# Reading a nanobody interface on a putative phosphate transport regulator

The starting design was a 115-residue nanobody (VHH), modelled against a largely helical face of a conjectural phosphate transport system regulator from Thermoproteaceae.

Target sequence: MRRLLDYAEEEIARRIREGAKMAVEALSAALTEEPKAESIREISSRIHELHYEISDLVMEAVARYSPVATDLRFLKGALFVSYDIYRVARYAYDIAVVVEKLGSGCWSRRVVEVGEVVKRMVSTSVEMFLNKDISRLKEVEELDDNVVDKAYESSLVDVLRGADRCKVMETVVLRLLERASDHAVYIANHAYYLVTGQVKRH

Starting nanobody: QVQLQESGGGLVQAGGSLRLSCAASGSVISLNDMTWYRQAPGKQREWVATMTIGGITIYASSVEGRFTLSRDNAKNTVYLQMNSLKPEDTAVYYCNLLYNSNQYWGQGTQVTVSS

Residues are numbered sequentially along each chain, not by an antibody scheme. All structures and outcomes here were computed by structure prediction, not measured.

The nanobody used both its loops and its framework. Its Thr35, Tyr37 and Asn96 hydrogen-bonded to target Arg120, while Thr35, Tyr37 and Thr50 bonded to target Glu139. Binder Trp47 lay against target Lys138, Glu139 and Glu142. CDR2 covered a patch including target Val117, Leu143 and Val147, and CDR3 reached target Lys119, Ser123 and Thr124. Each edit below was made to the nanobody, on the current lead, which at first was this design.

## 1. Leu98 to Tyr

With Leu98 changed to Tyr, predicted binding suffered badly. This CDR3 leucine had rested against target Lys119, Arg120 and Ser123, and the tyrosine version could not be placed reliably. Lysine and arginine have greasy stems beneath their charged tips, and a polar hydroxyl may have been hard to accommodate beside them.

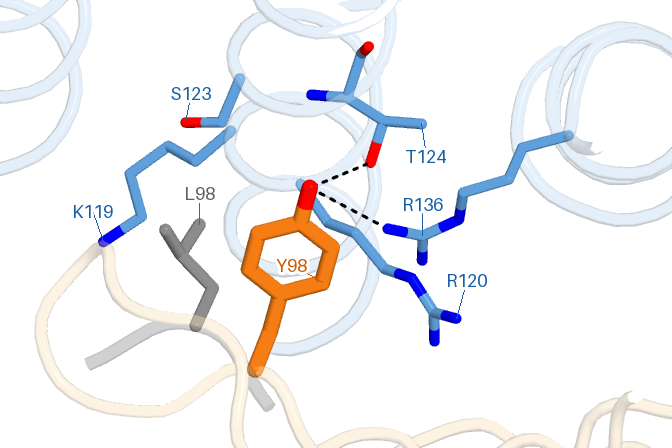
Binder Leu98 to Tyr near target Lys119, Arg120 and Ser123, with the old side chain gray, the new one orange and target residues blue. Throughout, dashed lines are the polar contacts of just the one model drawn; the text counts only contacts that most of the models share.

## 2. Leu97 to Asp

In the calculations, Leu97 to Asp appeared to compromise binding severely. The CDR3 leucine had only grazed target Arg120, and the variant had no dependable binding mode. So faint a contact hardly explains the loss. A charge here may have disturbed the loop itself.

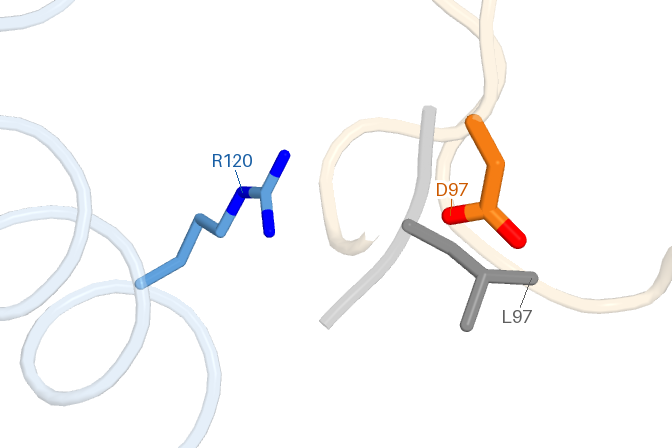
Binder Leu97 to Asp, with target Arg120.

## 3. Asp33 to Ser

Judged against the current lead, Asp33 to Ser gave greatly diminished predicted binding. The CDR1 aspartate had sat against target Arg120, and with serine the model found no convincing complex. Serine is shorter and uncharged, so it plausibly complemented the arginine less well.

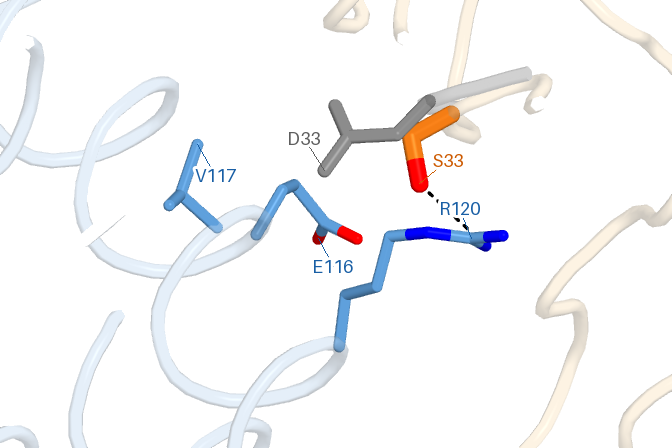
Binder Asp33 to Ser, with target Glu116, Val117 and Arg120.

## 4. Ser101 to Asn

Once Ser101 became Asn, the nanobody was predicted to be a much weaker binder. This CDR3 serine had touched target Lys21 and Val24, whereas the variant's placement was uncertain. The larger amide may have crowded that spot or changed the turn of the loop.

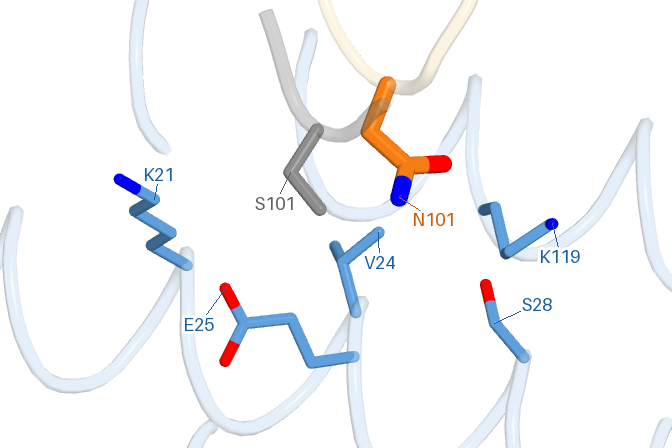
Binder Ser101 to Asn, with target Lys21, Val24 and Lys119.

## 5. Asp33 to Glu

For Asp33 to Glu, predicted binding fell steeply. No trustworthy complex emerged, even though glutamate kept a negative charge to offer target Arg120. Together with the serine result, this suggested that side-chain length mattered and that charge alone was not enough.

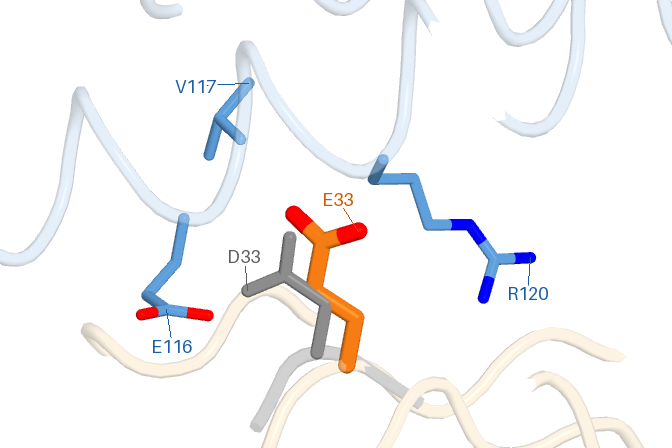
Binder Asp33 to Glu, with target Glu116, Val117 and Arg120.

## 6. Leu98 to Phe

In the calculations, Leu98 to Phe appeared to boost binding greatly. The ring kept leucine's contacts with target Lys119 and Arg120 but not with Ser123, and binder Ser101 eased away from target Val24. A flat, nonpolar ring probably fitted the two long basic side chains better. Tyrosine differs only by its hydroxyl, which pointed to that group as its problem. This design became the current lead.

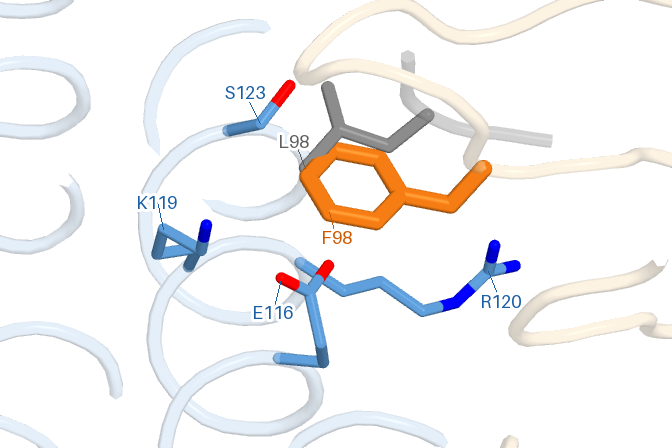
Binder Leu98 to Phe, with target Lys119, Arg120 and Ser123.

## 7. Thr50 to Trp

Against the new lead, Thr50 to Trp gave sharply diminished predicted binding. The CDR2 threonine had hydrogen-bonded to target Glu139, and the variant did not settle into a credible complex. A bulky indole likely had too little room so close to the polar network around that glutamate.

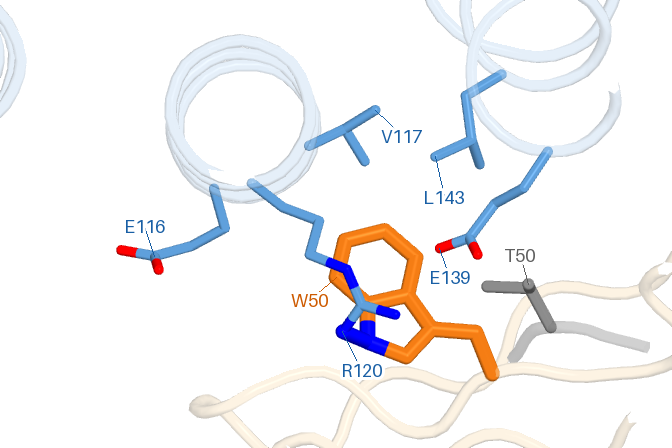
Binder Thr50 to Trp, with target Arg120, Glu139 and Leu143.

## 8. Phe98 to Gly

Once Phe98 was changed to Gly, the expected binding became far weaker. The model could no longer position the nanobody with confidence. Glycine removed the whole side chain that had lain against target Lys119 and Arg120, and it may also have loosened CDR3.

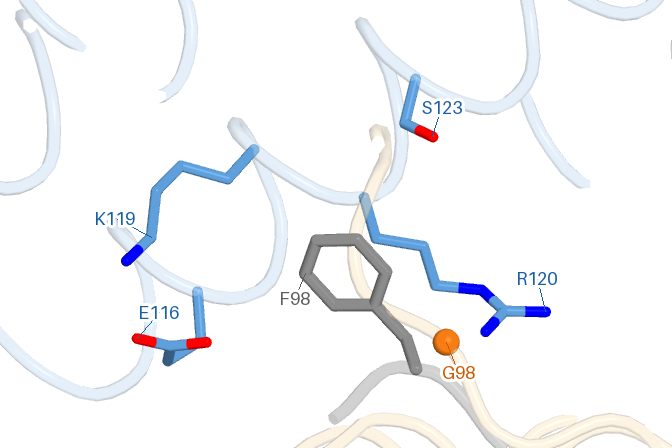
Binder Phe98 to Gly, with the variant laid onto the earlier design's pose beside target Lys119 and Arg120.

## 9. Phe98 to Gln

With Phe98 changed to Gln, predicted binding suffered heavily, and no reliable arrangement was found. Glutamine has reasonable reach, but it is flexible and polar. The surface formed by target Lys119 and Arg120 seemed to prefer a hydrophobic partner, despite its charges.

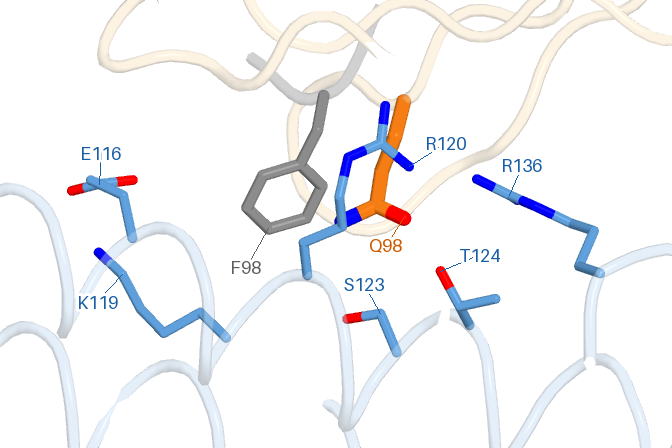
Binder Phe98 to Gln, with target Lys119, Arg120 and Ser123.

## 10. Ile58 to Thr

In the calculations, Ile58 to Thr appeared to compromise binding. The CDR2 isoleucine had nestled against target Glu142 and Leu143, while threonine made a hydrogen bond to Glu142 instead. That bond evidently did not repay the lost nonpolar contact, perhaps because water can satisfy a surface glutamate just as well.

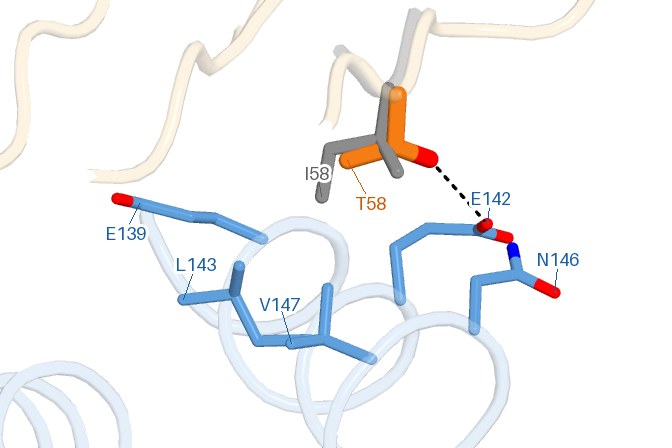
Binder Ile58 to Thr, with target Glu142 and Leu143.

## 11. Thr52 to Asn

Compared with the current lead, Thr52 to Asn gave much diminished predicted binding. This CDR2 threonine had touched target Val117 and Val147, and the variant lacked a well-defined position on the target. Threonine's branched shape and methyl group presumably suited the two valines better than an amide did.

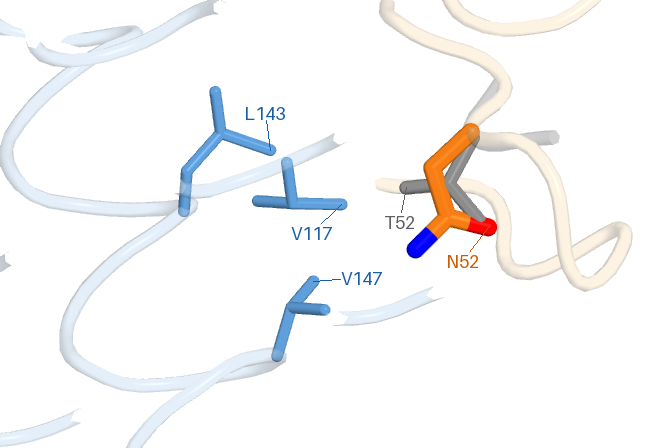
Binder Thr52 to Asn, with the variant laid onto the earlier design's pose beside target Val117, Leu143 and Val147.

## 12. Gln103 to Thr

Once Gln103 became Thr, the nanobody was predicted to be a weaker binder. The CDR3 glutamine had hydrogen-bonded to target Ser123, Thr124 and Arg136. Threonine only brushed target Glu127 and Arg136, and binder Trp105 also lost its contact with Arg136. The shorter side chain apparently could not reach the old partners.

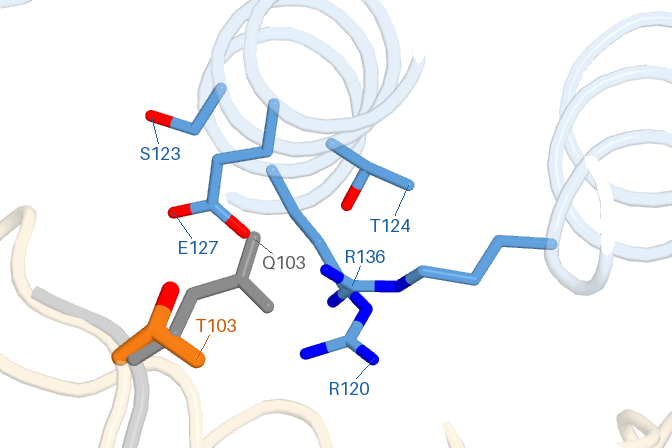
Binder Gln103 to Thr, with target Ser123, Thr124, Glu127 and Arg136.

## 13. Leu97 to Phe

For Leu97 to Phe, predicted binding improved. Leucine had been at the fringe of target Arg120, and phenylalanine made no consistent contact with the target. Elsewhere, binder Asn32 in CDR1 came to rest against target Glu116. The benefit was probably indirect, with a hydrophobic residue supporting the loops in a way aspartate could not. This design became the current lead, carrying Phe97 and Phe98.

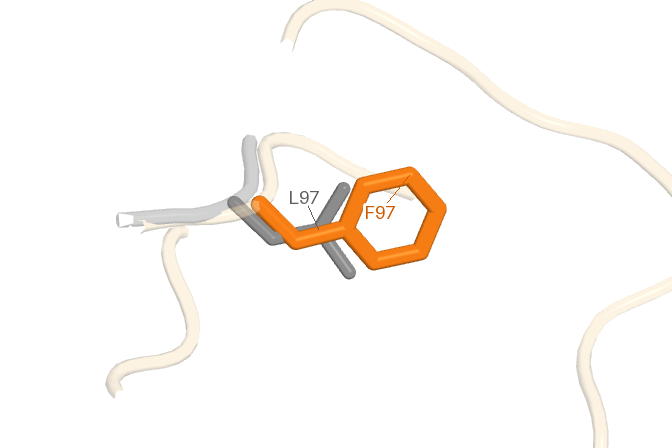
Binder Leu97 to Phe, with no target residue close enough to be drawn.

## 14. Ser101 to Ile

In the calculations, Ser101 to Ile appeared to compromise binding badly. In the current lead, serine only skimmed target Val24, Ser28 and Lys119. Isoleucine lay against target Ser123 instead, while binder Asn32 lost its hydrogen bond and contact with target Glu116, and binder Tyr37 lost its bond to target Arg120. As with asparagine, a larger residue seemed to upset the fit.

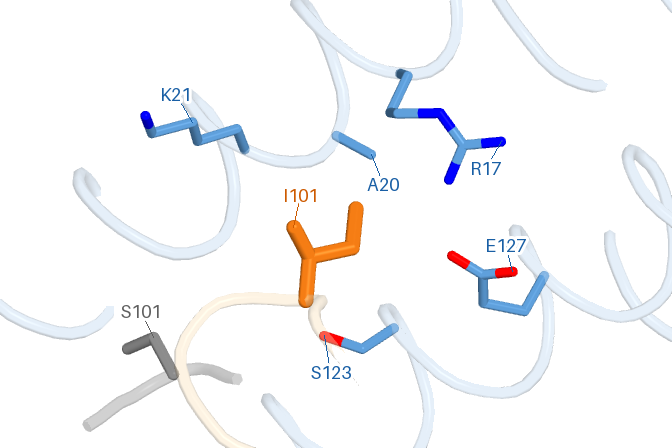
Binder Ser101 to Ile, with the old binder laid onto the new pose near target Lys21, Ser123 and Glu127.

## 15. Phe98 to Trp

Judged against the current lead, Phe98 to Trp gave greatly diminished predicted binding. Tryptophan kept contact with target Arg120 but traded Lys119 for Ser123. Binder Asp33 gained a salt bridge to target Arg120, and binder Gln103 a hydrogen bond to target Glu127. However, the links from binder Asn32 to target Glu116 disappeared, as did the bond from binder Tyr37 to target Arg120. The larger ring probably shifted the interface at a cost the new bonds could not cover.

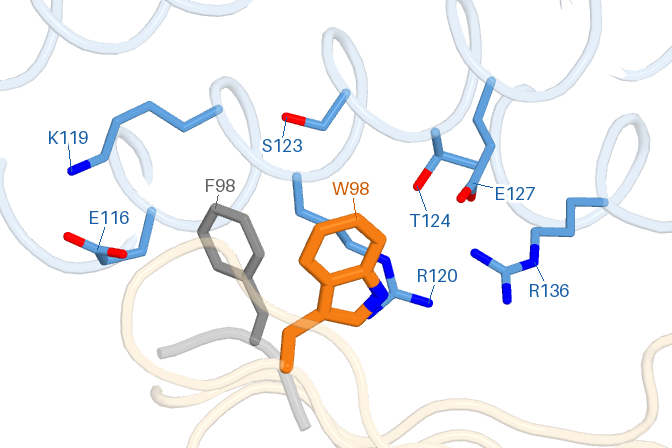
Binder Phe98 to Trp, with target Glu116, Lys119, Arg120, Ser123 and Glu127.

## 16. Thr52 to Phe

Once Thr52 was changed to Phe, the expected binding became much weaker, and the model gave no secure placement. A nonpolar ring might seem a good match for target Val117 and Val147. Taken with the asparagine result, though, the site appeared to need threonine's compact shape.

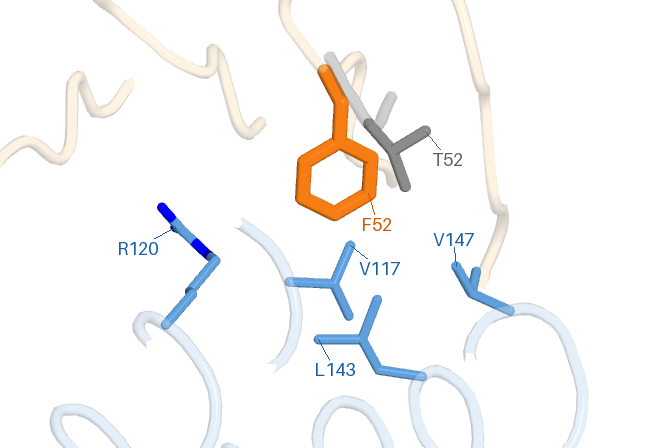
Binder Thr52 to Phe, with target Val117, Leu143 and Val147.

## 17. Asp33 to Arg

With Asp33 changed to Arg, predicted binding dropped drastically, and the complex could not be modelled with confidence. The edit put a long, positive side chain where aspartate had met target Arg120. Repulsion and crowding were both plausible, consistent with a site that had also rejected serine and glutamate.

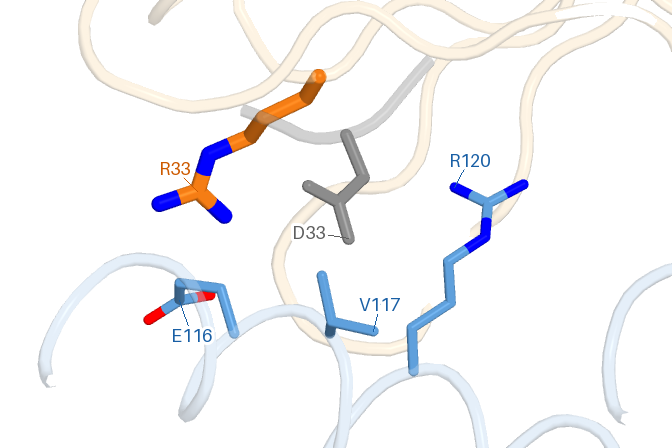
Binder Asp33 to Arg, with target Glu116, Val117 and Arg120.

## The final design and what the target wants

The best design overall was design 13, which combined Leu98 to Phe with Leu97 to Phe. Its predicted binding was far better than the starting design's, and its interface was modelled with confidence.

Final nanobody: QVQLQESGGGLVQAGGSLRLSCAASGSVISLNDMTWYRQAPGKQREWVATMTIGGITIYASSVEGRFTLSRDNAKNTVYLQMNSLKPEDTAVYYCNFFYNSNQYWGQGTQVTVSS

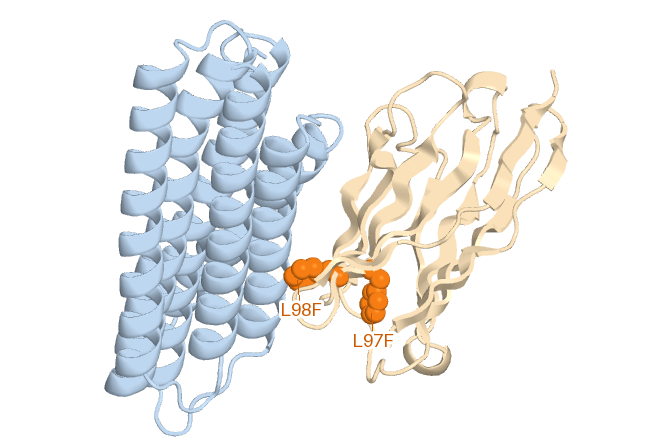
The whole final complex, with the target pale blue, the binder pale orange and the side chains that differ from the start shown as orange spheres.

The predictions favored a binder organized around target Arg120. Binder Thr35, Tyr37 and Asn96 hydrogen-bonded to it, with Thr35 and Tyr37 also reaching target Glu139 and Trp47 lying alongside that glutamate. These four positions were never varied, so their importance rests on the modelled contacts alone. Next to the arginine, the predictions favored a short acid at binder position 33 and phenylalanine at 98, which also covered target Lys119.

Elsewhere on the binder, they favored compact threonines at 50 and 52, the latter facing target Val117 and Val147, and a nonpolar isoleucine at 58 against target Leu143. Position 103 did better with glutamine, long enough to bond to target Ser123, Thr124 and Arg136. Position 101 did best as a small serine, and 97 as a hydrophobic residue, preferably phenylalanine, even without steady target contact.

The predictions argued against extra bulk at binder positions 50, 52 and 101, a negative charge at 97, and changes of length or charge at 33. At 98 they disfavored removing the side chain, making it polar or enlarging it beyond phenylalanine. New hydrogen bonds and salt bridges were no guarantee of better predicted binding when they came at the expense of existing contacts.